# Fitting a nanobody to an NlpC/P60 family protein

How do you grip a surface that mixes greasy side chains with charges and exposed backbone? Covering a hydrocarbon patch releases water, but covering a polar group costs energy unless it finds a new partner. That is the problem posed by our site on an NlpC/P60 family protein from Blattabacterium.

Here is the target: MEYKKKYERIFFRKKRNHSYNKKNSFHNSIIEKAKDYMYTPYKYGGNTKNGIDCSAFIKKIFASHKISLPRITSNQAKKGYFVPKKSIEKGDLLFFATGASKRKINHVGMVIHVDTHNIFFIHASTSNGVTISPFYQKYWNNRFITARRILYSS

And here is the starting nanobody: QVKLEESGGGLVQAGGSLRLSCAASERLSSLSITAWFRQAPGAEREFVAVIIFIGDITYYADSVKGRFTISRDNAKVTVYLQMNNLKREDTAVYFCAVQNYDEDSDEPPGKVYWGQGTQVTVSS

Predicted starting complex, target first:
Amino acid sequence: MEYKKKYERIFFRKKRNHSYNKKNSFHNSIIEKAKDYMYTPYKYGGNTKNGIDCSAFIKKIFASHKISLPRITSNQAKKGYFVPKKSIEKGDLLFFATGASKRKINHVGMVIHVDTHNIFFIHASTSNGVTISPFYQKYWNNRFITARRILYSS
Amino acid sequence: QVKLEESGGGLVQAGGSLRLSCAASERLSSLSITAWFRQAPGAEREFVAVIIFIGDITYYADSVKGRFTISRDNAKVTVYLQMNNLKREDTAVYFCAVQNYDEDSDEPPGKVYWGQGTQVTVSS
């Protein structure tokens, strides 16, 4: 029994490490692309480095890696599959309701870092343009609606 | 109201090193995010490096990877940019930018504060 449990633990660790390294390399590449947009001004309906909105930003960085996402934020929230809050990982999309309606998704960002206590995401914010924000800061955490993991092929 | 003072710029020969400092007027939170940007005459401001204080998570522009290192002090007052193997293309005014978060605020994310810049000039 102990040998079988040890073998299973070693096997799962090896398999998990391989998948983690491949996924991590892909997400690092997307994050590299996202850095080119840091502090690009916000512009509703915009899709360039002269002005970009939240869903255009996400669409653009995923498109650079041959993943097509919808232009509209609420449609982006329907892509991939649901991720429980406790399972959020680097590369996941976070969707928020920042307007008057507490249930209407109107904002999106991409997770760039996860640790035991913290999640950070990059997004085109209305106040600061493309920036990095802490998910567990009260403003963002109170407006969080759902997380999605986008499927990709290597 | 966070005030930032950059220092450590100057004239250096190609291949040389400089260390820039960005000193904040107050202790920054563990959620603070500090970045370095640079701007050469007639060019757009470009990203150089960023540090997220919690976990010391860092990202770099491709043009500086392996040569530049961003770090901060334990007191969360100063962020550094160590620049090694400097090239003529690194000549620019270097700016630090800080976004300091209040963990308990339910208001829109706070301002980004900018320093006035420090000149780095790399000669042949």

All the structures and effects we discuss come from computation, with no experiment behind them. Mutations are always in the nanobody, and numbering runs sequentially along each chain, without an antibody scheme. Each mutant is built on and compared with the baseline, our best design so far.

## 1. I57R

We begin in CDR2, where I57 rests against target H113. With arginine here, predicted binding is much weaker. R57 keeps that contact and adds a hydrogen bond to the histidine, but CDR3 loses backbone hydrogen bonds to target Q137. The new bond may not repay the cost of partly burying a charge.

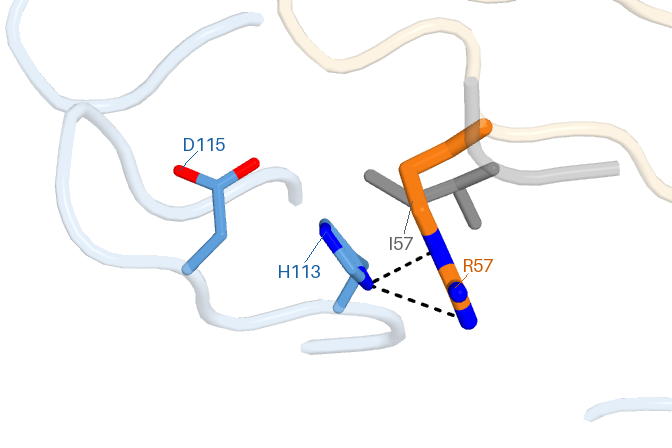
I57R near target H113 and D115, with the old side chain gray, the new one orange and target residues blue. Each close-up shows one of several predicted models, with close polar atoms joined by dashes; the text follows the consensus of the predictions, so the two can differ.

## 2. I54V

Nearby, I54 touches target N118 and F120. Valine performs about equally in silico, so the baseline stays. It reaches both partners, suggesting that isoleucine's extra carbon is dispensable here.

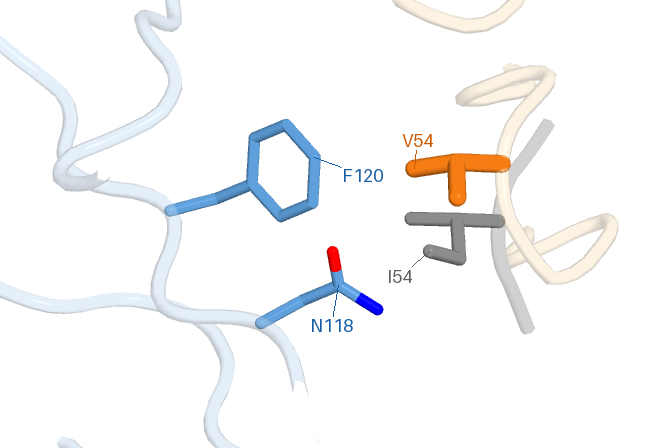
I54V beside target N118 and F120.

## 3. L31D

In CDR1, L31 lies against target P134. The aspartate mutant is expected to be a weaker binder. D31 finds no lasting partner, and the CDR3 backbone bonds to target Q137 disappear. A proline ring probably offers a carboxylate little in exchange for its water.

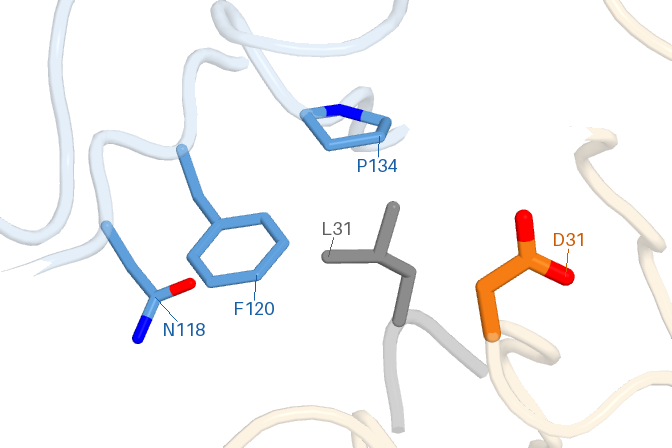
L31D with target N118, F120 and P134.

## 4. I33T and Y101R

I33, in CDR1, touches target I132. Y101, in CDR3, lies along target S133, P134 and Q137, hydrogen bonding to S133 and the I132 backbone. This mutant underperforms in silico. T33 makes no stable contact, while R101 retains only the backbone bond and the proline contact. Lost packing at either position could be responsible.

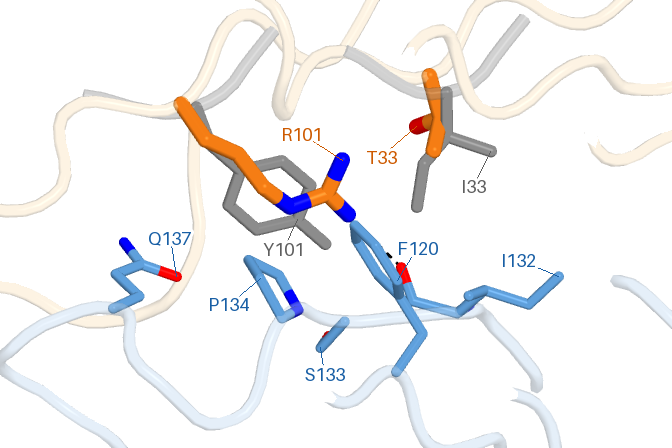
I33T and Y101R among target F120, I132, S133, P134 and Q137.

## 5. Y101L and P108N

Now we change that same tyrosine together with P108, which sits against target Y139 farther along CDR3. Predicted binding is far weaker. No reliable pose emerges, so we cannot read the new contacts. Losing the tyrosine's hydrogen bonding or the proline's rigidity might each unsettle the loop.

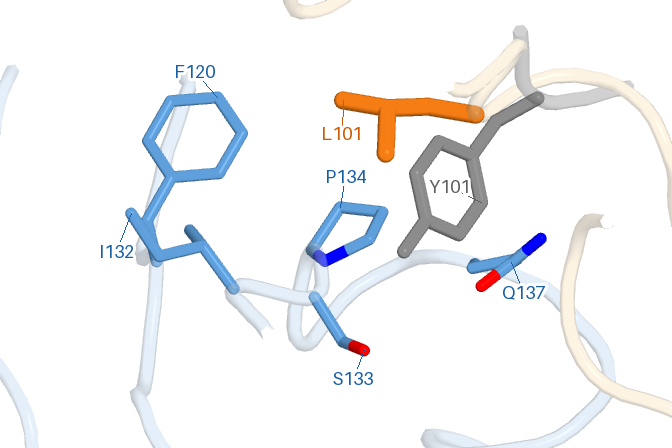
Y101L with target F120, I132, S133, P134 and Q137.

## 6. E103H

E103, in CDR3, forms a backbone-to-backbone hydrogen bond with target K138. Histidine leaves predicted binding essentially unchanged, and we keep glutamate. The bond survives, as you might expect of an interaction that uses no side chain.

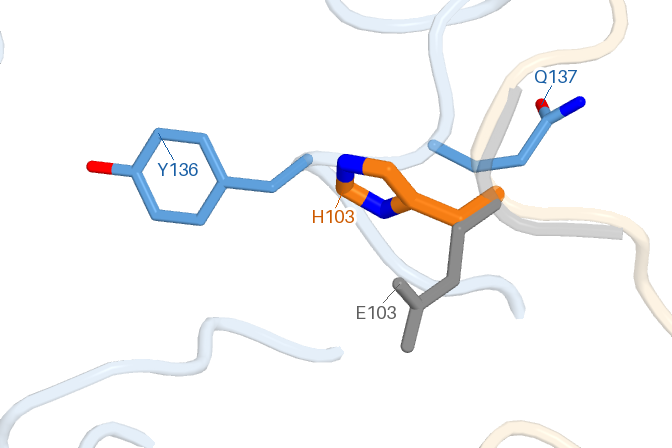
E103H near target Y136 and Q137.

## 7. Y59V

Y59, in CDR2, touches target K35 and I112 and hydrogen bonds to the I112 backbone. With valine, predicted binding is stronger, and this becomes our baseline.

V59 settles against target K35 and M38. Around it, nanobody F47, V50 and I52 gain contacts with target Y39, M38 and I132, respectively. A salt bridge and a like-charge pairing with target E32 both vanish. The smaller side chain seems to let the hydrophobic surfaces fit more closely, outweighing the lost bonds.

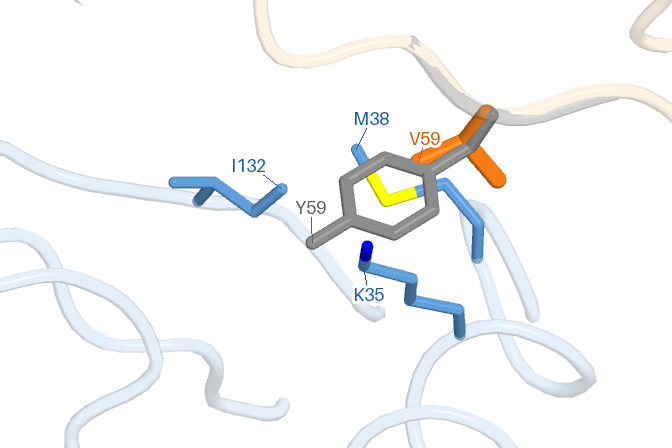
Y59V with target K35, M38 and I132, the old binder laid onto the new pose.

## 8. I52L

I52, in CDR2, now touches target F120 and I132. The leucine mutant is expected to bind about as well, and isoleucine stays. L52 keeps only F120, so the contact with I132 apparently contributes little.

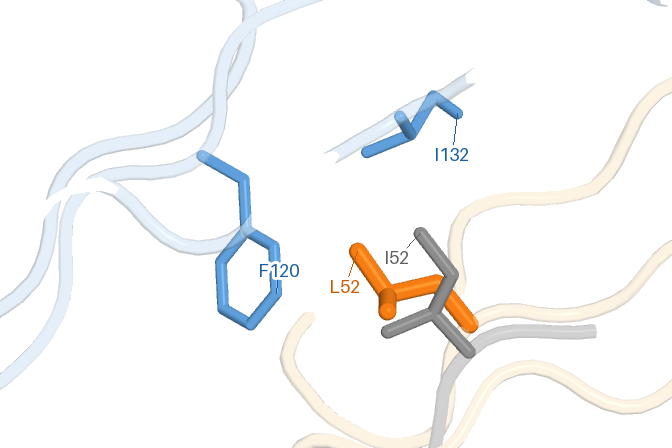
I52L beside target F120 and I132.

## 9. I52R, I54V and Y101R

Here I52 and I54 share target F120, also touching I132 and N118 respectively, while Y101 meets target P134 and Q137. The triple mutant underperforms badly in silico. R52 still reaches F120, V54 only grazes its partners, and R101 hydrogen bonds to target S133 but loses Q137. Since I54V alone was tolerated earlier, suspicion falls on the arginines, which bring charge against nonpolar surfaces.

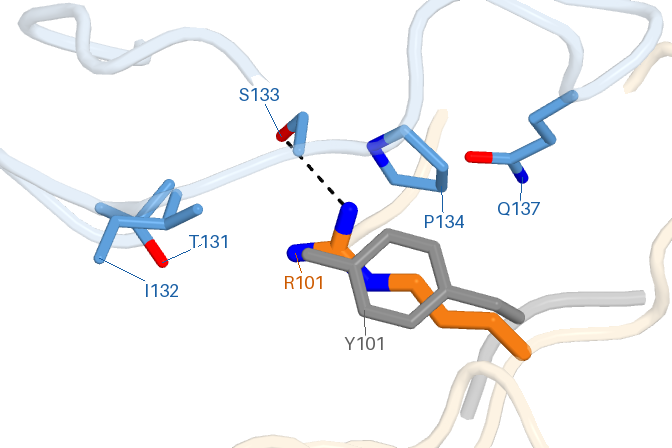
Y101R with target T131, I132, S133, P134 and Q137.

## 10. I57F and S105T

I57 still leans on target H113, and S105, in CDR3, bonds backbone to backbone with target Y139. This mutant is expected to be a stronger binder, so we carry both mutations forward.

F57 leaves the histidine for a patch formed by target I31, K35, I112 and I132, and nanobody T58 gains a backbone hydrogen bond to that lysine. T105 makes only glancing contact. The ring's fit against so much hydrocarbon is the likelier explanation, although the mutations are not tested separately.

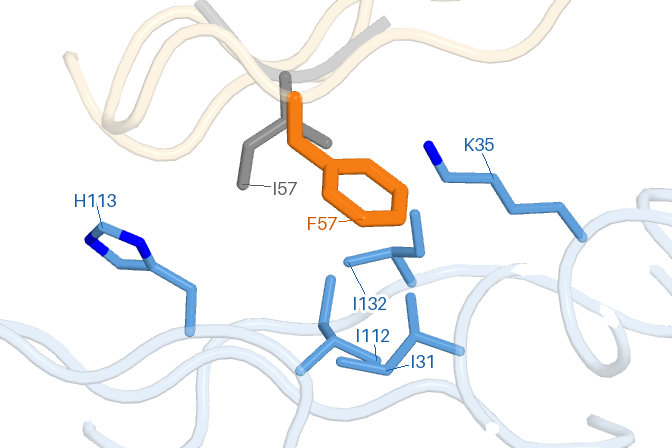
I57F among target I31, K35, I112, H113 and I132.

## 11. L31T, F53H and D102N

L31 touches target P134, F53 in CDR2 has no steady partner, and D102 in CDR3 just brushes target Q137. Predicted binding is much stronger, and all three mutations enter the baseline.

T31 keeps the proline contact, while neither H53 nor N102 holds on to the target. Changes appear elsewhere: nanobody Q99 hydrogen bonds to target Y39, N100 bonds to the target I132 backbone, and I54 reaches target H113. Meanwhile, Y101 loses its packing. The loops may be seated better, but the contacts do not tell us which mutation matters.

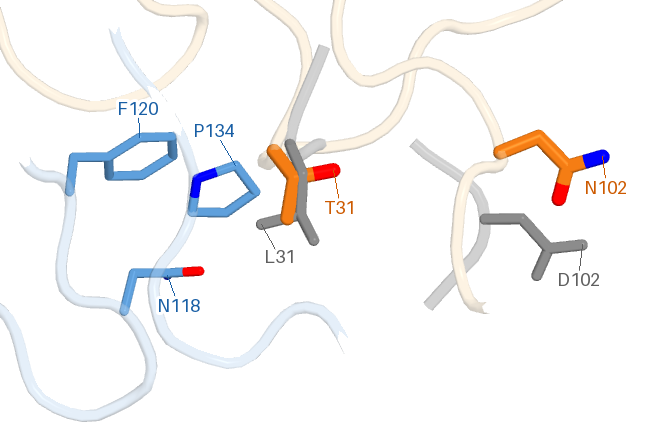
L31T and D102N with target N118, F120 and P134.

## 12. I54A and E103D

I54 now spans target H113 and F120, and E103 hydrogen bonds to target Q137 through both backbone and side chain. Shortening the two gives what is expected to be a far weaker binder. A54 retains only F120, D103 scarcely reaches Q137, and the recently gained bonds from Q99 and N100 are lost. Either side chain may now be too short.

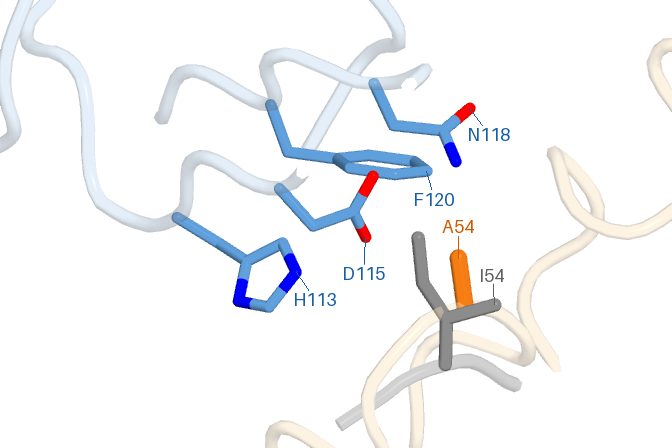
I54A with target H113, D115, N118 and F120.

## 13. F57Y and D106T

F57 covers target I31, K35, I112 and I132. D106, in CDR3, touches target K138, hydrogen bonds to N142, and holds R143 through a backbone bond and a salt bridge. Predicted binding is much weaker for this pair. Y57 loses target I31 and I132, and T106 merely skims its neighbors. A hydroxyl may suit the greasy patch poorly, and threonine cannot replace the salt bridge. Either could account for the drop.

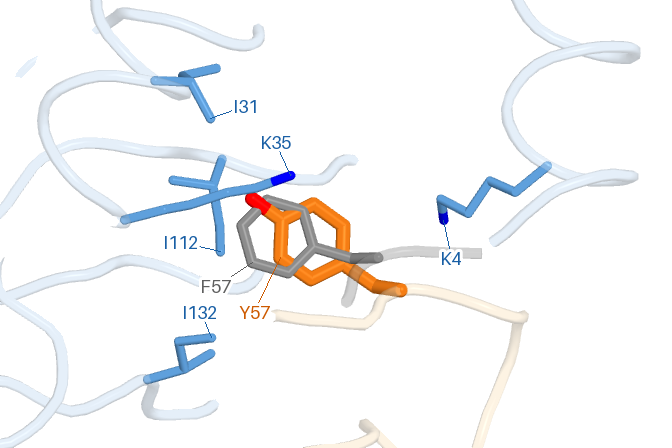
F57Y with target K4, I31, K35, I112 and I132.

## 14. F57L and V59L

We take F57 on the same patch, along with V59, which touches target K35 and M38. The double leucine mutant underperforms by a wide margin in silico. The pose shifts: L57 moves to target H113, L59 hardly touches anything, and several contacts with target M38 and Y39 disappear. Both replacements are hydrophobic, so shape seems to matter too.

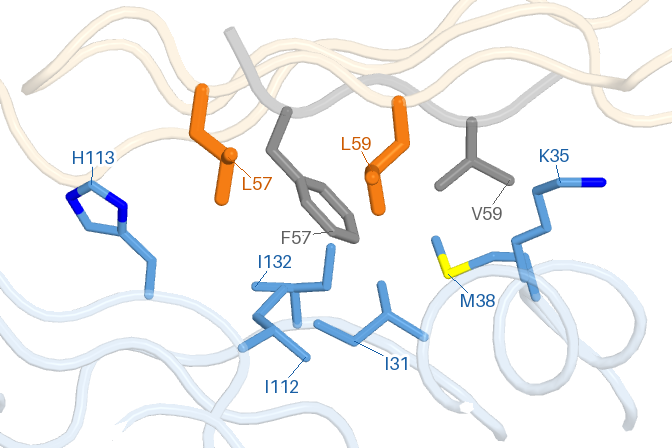
F57L and V59L among target I31, K35, M38, I112, H113 and I132.

## 15. G110Y

G110, in CDR3, makes a backbone hydrogen bond to target N128. With tyrosine, predicted binding is weaker. The ring lies against target N128 and T131, but that bond goes, as do backbone bonds involving nanobody N100 and E103. Glycine may permit a loop shape that larger residues disturb.

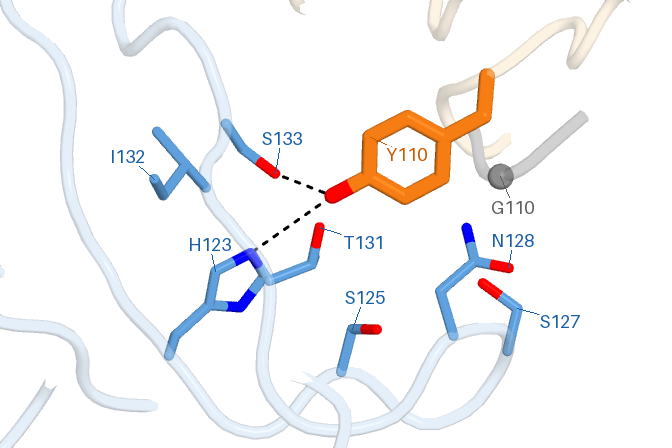
G110Y near target S127, N128, T131, I132 and S133.

## 16. G55S

G55, in CDR2, only brushes target H113. Serine comes out roughly level in silico, leaving the baseline in place. Its contact is just as faint, and although I54 loses the histidine, this edge of the interface appears forgiving.

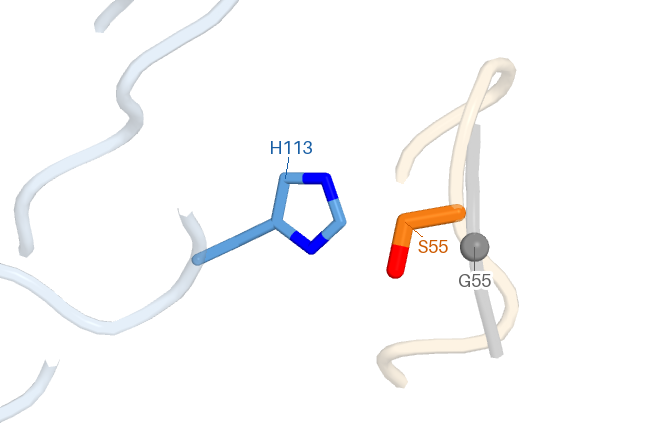
G55S beside target H113.

## 17. T31Y, D106E and G110N

T31 touches target P134, D106 engages target K138, N142 and R143, and G110 bonds to target N128. This mutant is expected to be a weaker binder. Y31 extends its contacts to target Y136 and Q137. E106 keeps K138 and N142 but loses R143 despite its unchanged charge, and N110 trades the backbone bond for contact with target S127. The added packing probably fails to offset the lost polar bonds.

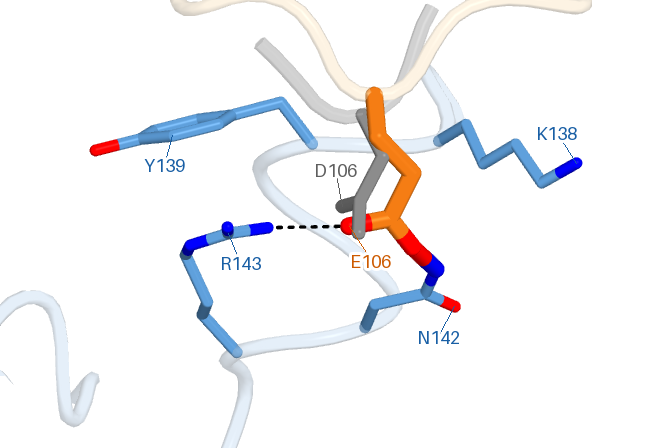
D106E with target K138, Y139, N142 and R143.

## What this target asks of a binder

Our best design is mutant 11, carrying L31T, F53H, I57F, Y59V, D102N and S105T. Its interface is modelled with confidence, and its predicted binding is far stronger than that of the starting nanobody.

Here is its sequence: QVKLEESGGGLVQAGGSLRLSCAASERLSSTSITAWFRQAPGAEREFVAVIIHIGDFTVYADSVKGRFTISRDNAKVTVYLQMNNLKREDTAVYFCAVQNYNEDTDEPPGKVYWGQGTQVTVSS

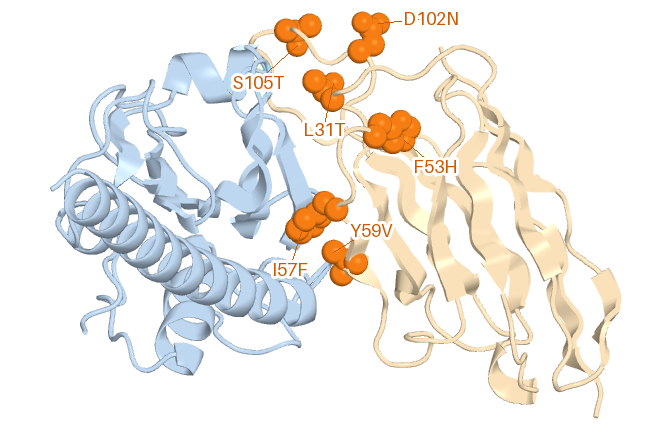
The final complex, with the target pale blue, the nanobody pale orange and side chains that differ from the start as orange spheres.

The predictions favor a closely fitted hydrophobic face. That means phenylalanine at nanobody position 57 against target I31, K35, I112 and I132, and a compact valine at 59 against K35 and M38. Branched hydrocarbon side chains at 52 and 54 cover target F120, while framework F37 and F47 meet target Y39. An uncharged residue such as threonine at 31 suits target P134.

In CDR3, they favor preserving the hydrogen bonds of Q99, N100 and E103, with aspartate at 106 for target R143, prolines at 108 and 109 against target Y139, and glycine at 110 beside target N128.

They argue against aspartate at 31, arginine at 57 and bulk at 110. Less certainly, because these come only in combinations, they discourage arginine at 52 or 101, alanine at 54, and replacing F57 or D106 even with a close relative.